# Mutating a nanobody against a FlgN family protein

The target is a FlgN family protein from Eubacteriales: MSKSIEQLKEALIQENKMYEAVLEMAEEKTEVIVQGQVKELEKITELEQQYMAKMGAFEKVRRSIFANMSEELGIKEPTSVSELLLFLKEPVGEEIDTLRNNLLETIEGLTKVNERNEKLIHQSLEYIHFNLKIMTDSNGDGNEYGHKANEKQKTKTNFFDMRV

The starting nanobody, numbered sequentially along its chain: EVQLVESGGGLVRAGGSLRLSCAASLRDLNTVLLRRGWFRQDPGKEREFVAAISYSGSRTSYPDSVKGRFTISKDNARNAVYLQMNNLKPEDTAVYYCAVLALFLDLDDTPLYWGQGTQVTVSS

In silico complex, binder last:
Amino acid sequence: MSKSIEQLKEALIQENKMYEAVLEMAEEKTEVIVQGQVKELEKITELEQQYMAKMGAFEKVRRSIFANMSEELGIKEPTSVSELLLFLKEPVGEEIDTLRNNLLETIEGLTKVNERNEKLIHQSLEYIHFNLKIMTDSNGDGNEYGHKANEKQKTKTNFFDMRV
Amino acid sequence: EVQLVESGGGLVRAGGSLRLSCAASLRDLNTVLLRRGWFRQDPGKEREFVAAISYSGSRTSYPDSVKGRFTISKDNARNAVYLQMNNLKPEDTAVYYCAVLALFLDLDDTPLYWGQGTQVTVSS
């Protein structure tokens, strides 16, 4: 029991450290997006992709640890940390639950920042499409078919003719 | 090659203040992939993390031993980083090094670059 439990504790700690790094990357990405720093955005996006592979590797490690626990403890192989907690005695159960909750909180924070960043990127793209439409209308070319995304910002584009 | 030059160290009485500065020779240090920071070390002891600041400045980190007393800041136009040290204590006596850290490394990991250091001495 203690060997597989210690492996699980370490895996949860290391996985949380990885998500905290990804969260910091996502927070820095917000500023890069706001300032329009395209080269910096490319750099941090590439680093994020490397961390995506690490996320998958941690899942495999957890599944391997669960299989070992089944053999060590003579229990049904857990499908999640939450299920495992049903079999654990204090204080080990509380220790694992704390590590799980820390990880879940970090992941929730990352999800919120990623959603904000996605919205900011989308708004930047709509701004670019809006400016292209102004340049097109100034030349007397009202080609709106290439700018359908701009229709969703009608309060800012009502002078740009929303013809379809 | 990166060159980091610390300044602003010296002798100060307990309860006093100092402001350290770090000038860097290369502008490629101003990238989202890097943090700037400060470490300190007494002879014969391990290096101690003191402060770090993210690329944007939105995130700062301090150990409990200095939190609330020390403040890291940066000036991108001058490619400079600062450490404001208030309410100094004799245990803050050390050589202070400015440092460059990778974004994804733990703060207690070895910096990518660090300077020659500046002595800070706090008398009781």

All structures and outcomes here are model predictions, with no experimental measurement behind them.

## Round 1

R35K/L105E/P111V ranks lower than the starting design, which remains the current lead. The binder's R35, in CDR1, forms a salt bridge with target E24, while L105 and P111 in CDR3 have no steady contacts. Lysine keeps the charge with a shorter reach, but the variant cannot be placed reliably, so the bridge's fate is unknown.

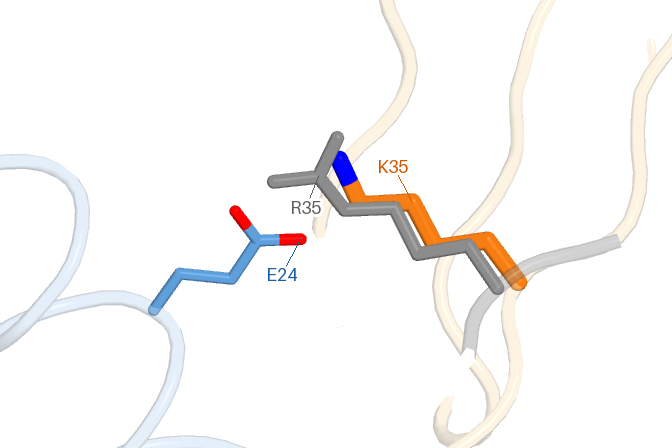
R35K near target E24, with the old side chain in gray, the new one in orange and target residues in blue. Only one of the repeated predictions is pictured each time, with dashes for its possible hydrogen bonds; only those that persist from model to model count as bonds in the text.

## Round 2

Predicted affinity falls with S56G/L103F/D106E. In CDR2, S56 hydrogen-bonds to target E28 and rests against E31. In CDR3, L103 lies on target E24 and M25, and D106 pairs with K17. Losing a hydroxyl, adding bulk or lengthening the acid could each disturb the fit, but no dependable pose emerges to tell us which.

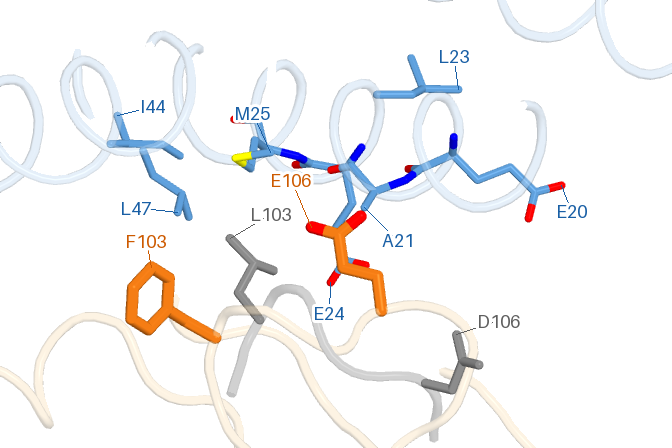
L103F and D106E laid onto the lead's pose, among target residues including E24, M25, I44 and L47.

## Round 3

T31K/R35H is disfavored by the calculation. The binder's T31 hydrogen-bonds to target E40 and K43, so a lysine here would face a like charge as well as an opposite one. Histidine, short and mostly neutral, is probably a weak substitute in R35's salt bridge to target E24. Both ideas are inferences, as the variant's position is uncertain.

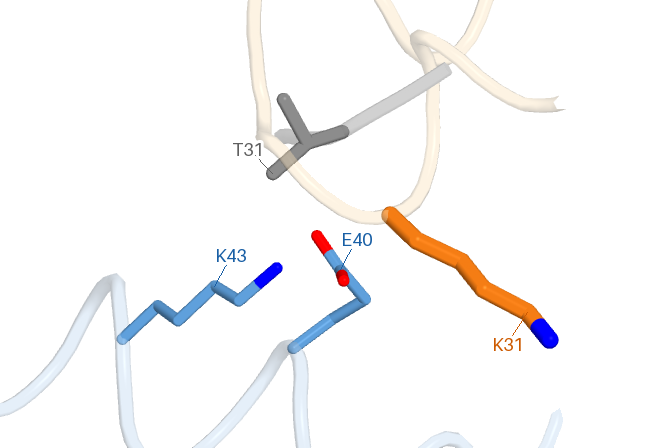
T31K laid onto the lead's pose, beside target E40 and K43.

## Round 4

L33P/F104I/D106G underperforms in silico and finds no convincing binding mode. The binder's L33 normally leans on target K43, F104 on L47 and Y51, and D106 bridges to K17. The mutations remove that acid, shrink a hydrophobic side chain and constrain the CDR1 backbone all at once, so the cause stays open.

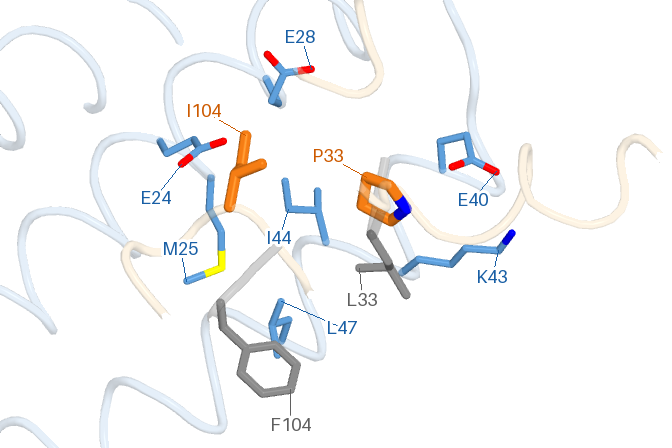
L33P and F104I laid onto the lead's pose, with target residues including K43, I44 and L47.

## Round 5

The calculation disfavors T31P/T110N. Proline has neither the hydroxyl nor the backbone NH of the binder's T31, which may cost the hydrogen bonds to target E40 and K43. T110, in CDR3, has no regular contact to lose. The modelled complex is too uncertain to check either change.

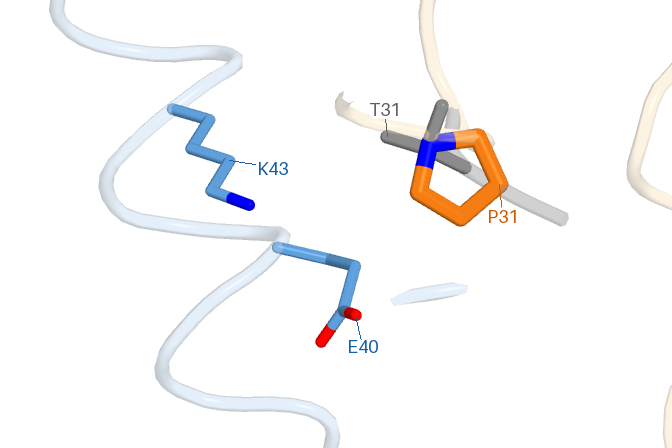
T31P next to target E40 and K43.

## Round 6

With T31S/S54T/L101G, predicted affinity drops. The first two mutations keep their hydroxyls, so in principle the binder could still hydrogen-bond to target E40 and K43 from position 31 and to E28 from position 54 in CDR2. L101, in CDR3, has no lasting target contact. The variant has no reliable placement, and the old contacts do not explain why.

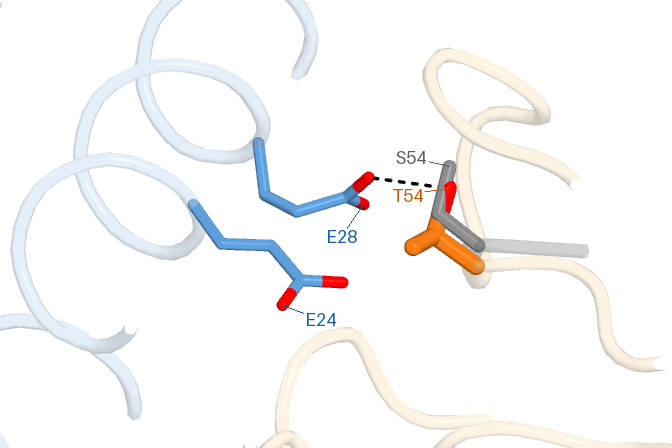
S54T with target E24 and E28.

## Round 7

Y55D/F104M ranks below the lead, with no trustworthy pose. The binder's Y55, in CDR2, hydrogen-bonds to target Q37 and, through its backbone, to E28. Aspartate brings a negative charge to an already acidic surface, a plausible source of repulsion. Methionine meanwhile replaces the ring lying against target L47 and Y51.

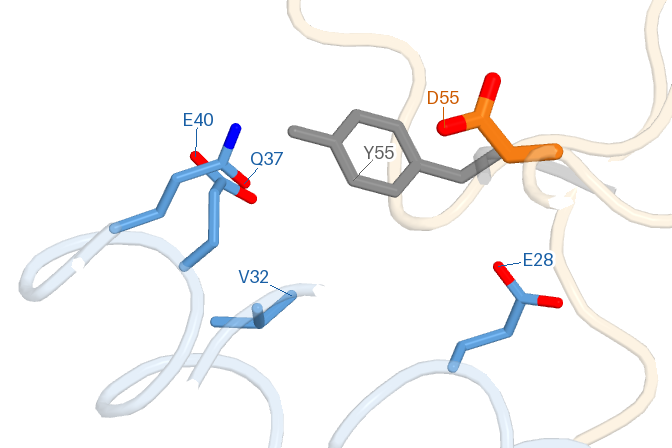
Y55D near target E28, V32, Q37 and E40.

## Round 8

Y55N/R59Y/F104Y also underperforms in silico. R59, in CDR2, lies along target E24 and forms a salt bridge with E27, an ionic pairing tyrosine cannot make. The shorter N55 may not reach target Q37, and Y104 adds a hydroxyl near target L47 and Y51. Without a settled pose, none can be singled out.

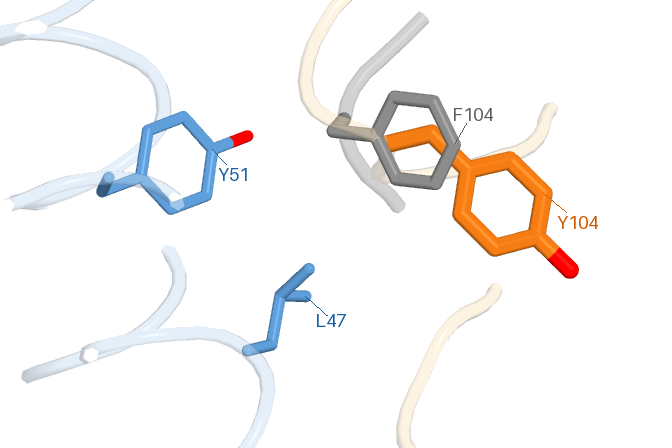
F104Y beside target L47 and Y51.

## Round 9

Predicted affinity falls for S58G/L101G. The binder's S58, in CDR2, hydrogen-bonds to target E28, whereas L101 makes no steady contact. Two glycines remove a hydroxyl and may loosen both loops, though the model cannot position this variant well enough to show it.

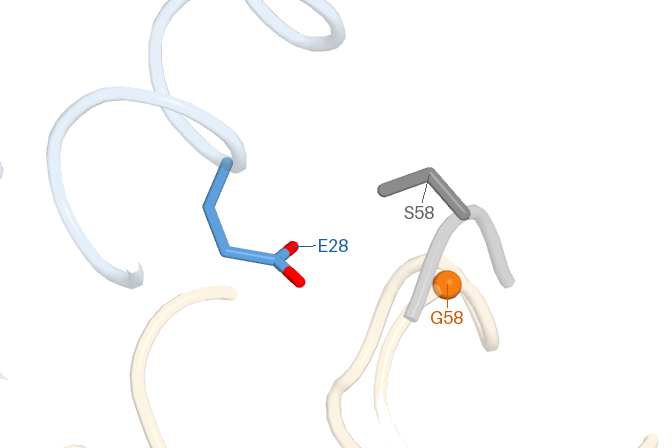
S58G near target E28.

## Round 10

S58G/F104G is disfavored by the calculation. It strips away two contacting binder side chains, the serine bonded to target E28 and the phenylalanine against target L47 and Y51. Whether anything takes their place is unclear, because the docking is unresolved.

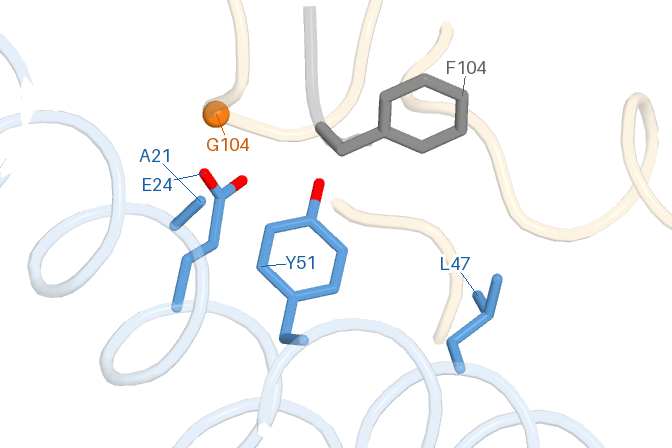
F104G with target A21, E24, L47 and Y51.

## Round 11

T31P/S58A ranks lower, and the starting design is still the lead. Both mutations remove hydroxyls, from binder residues that hydrogen-bond to target E40 and K43 (T31) and to E28 (S58). No clear pose results. Both T31P variants have now underperformed, but neither tests the proline alone.

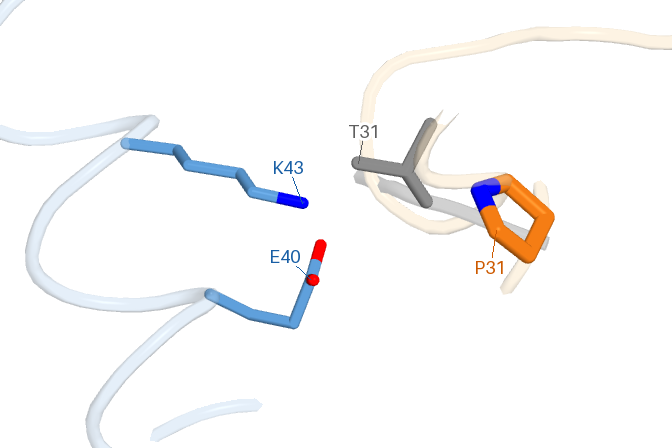
T31P laid onto the lead's pose, by target E40 and K43.

## Round 12

Predicted affinity rises with T60I/F104G, which becomes the current lead. Binder position 60, in CDR2, has no steady target contact before or after. G104 gives up the ring's packing against target L47 and Y51 and only grazes A21, E24, M25 and Y51, while the neighboring binder residue L103 gains contact with target I44.

Glycine may let CDR3 settle differently. Yet F104G also appeared in round 10, so its effect seems to depend on its partner, and the contacts do not reveal what I60 contributes.

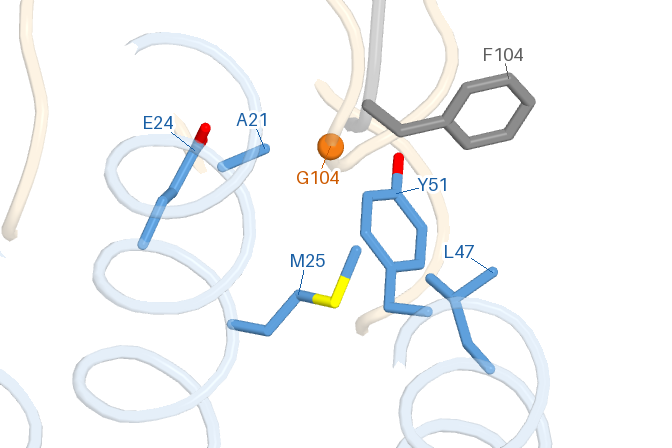
F104G among target A21, E24, M25, L47 and Y51.

## Round 13

R35K/S54T/L105E outperforms the lead in silico and is carried forward. The changes converge on target E24. The binder's R35 had come to merely brush it, whereas K35 sits against it and forms a salt bridge. T54 keeps the hydrogen bond to target E28 and shifts its packing from E28 to E24, and E105 makes a glancing contact with E24.

Elsewhere, the binder's G104 backbone bonds to E24, S58 meets target E27 and L103 meets E28. The binder loses T31's bond to K43, Y55's to Q37 and L103's contact with I44. All three mutations underperformed in earlier combinations, so the lead's I60/G104 background may matter.

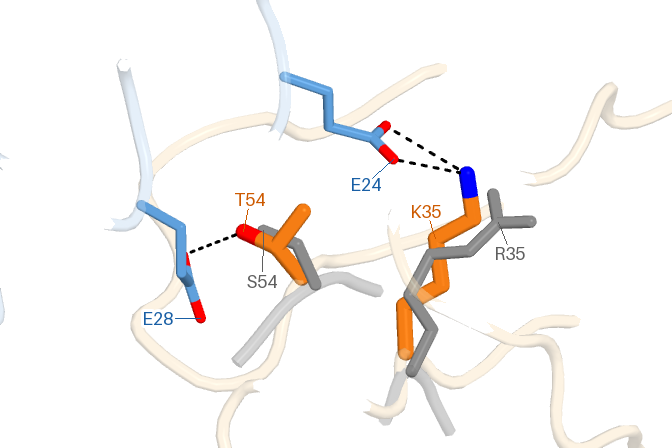
S54T and R35K with target E24 and E28.

## Round 14

Predicted affinity falls sharply with V32K/T54K, so the lead stays as it is. The binder's V32, in CDR1, nestles against target E28, E40 and I44 and bonds to E40 through its backbone, while T54 fits against E24 and bonds to E28. Lysines might seem suited to so many glutamates, but the variant has no credible pose. These close-fitting sites probably need compact side chains more than extra charge.

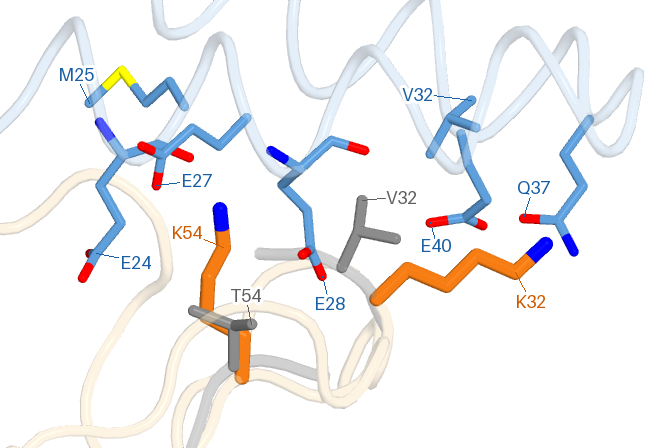
V32K and T54K laid onto the lead's pose, with target residues including E24, E28 and E40.

## Round 15

N30D/S58G/L101G is favored by the calculation and becomes the lead. In CDR1, N30 had no steady contact, but D30 lies against target K43 and forms a salt bridge with it. G58 loses serine's contact with target E27 but bonds to E28 through its backbone, and position 101 still has no regular contact.

The binder's V32 trades target E28 for K43, S56 trades E31 for closer contact with E28, and R59 now rests on E27. D106 loses its bridge to target K17. The new charge pair is an appealing explanation, since S58G/L101G ranked lower in round 9, but the background has changed too, so N30D is not isolated.

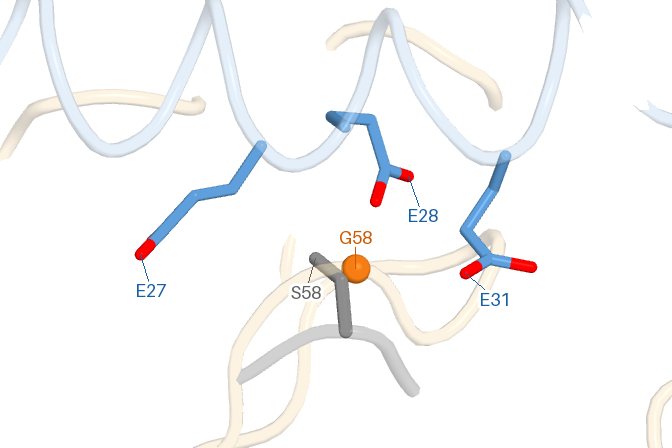
S58G near target E27, E28 and E31.

## What the predictions favor

The best design overall is that of round 15, which ranks far higher than the start and has a confidently modelled interface: EVQLVESGGGLVRAGGSLRLSCAASLRDLDTVLLKRGWFRQDPGKEREFVAAITYSGGRISYPDSVKGRFTISKDNARNAVYLQMNNLKPEDTAVYYCAVGALGEDLDDTPLYWGQGTQVTVSS

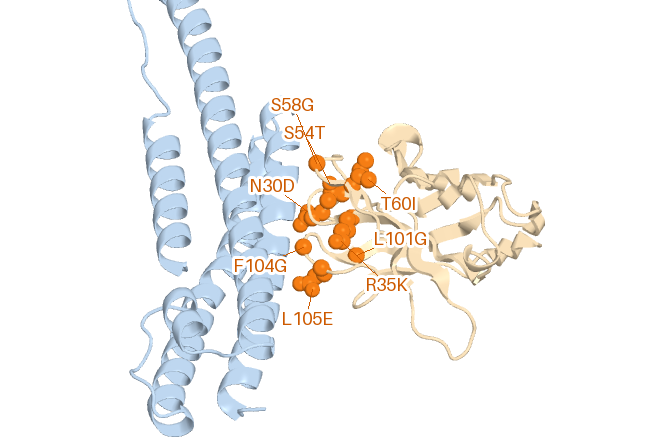
The final complex, with the target in pale blue, the binder in pale orange and side chains that differ from the start as orange spheres.

The predictions favor positive charges facing the target's acidic helical surface: binder K35 pairs with E24, and R59 with E20 and E27. Target E28 gathers hydrogen bonds from the small hydroxyl residues T54 and S56 and from the backbones of Y55, S56 and G58. The target's basic K43 is matched by an acid, D30.

Aliphatic side chains supply much of the packing, with binder V32, L33 and L103 around target I44, and the latter two also on L47. In CDR3, glycine at 104 offers its backbone to target E24, and E105 hydrogen-bonds to Y51. The starting design's aromatic ring at 104 and its salt bridge to target K17 both appear dispensable.

The clearest thing to avoid is the pair of long lysines at binder positions 32 and 54. Variants that alter T31 or Y55, or put tyrosine at 59, are also disfavored, though always alongside other changes. Context matters throughout, as six of the eight retained mutations first appeared in combinations that ranked lower.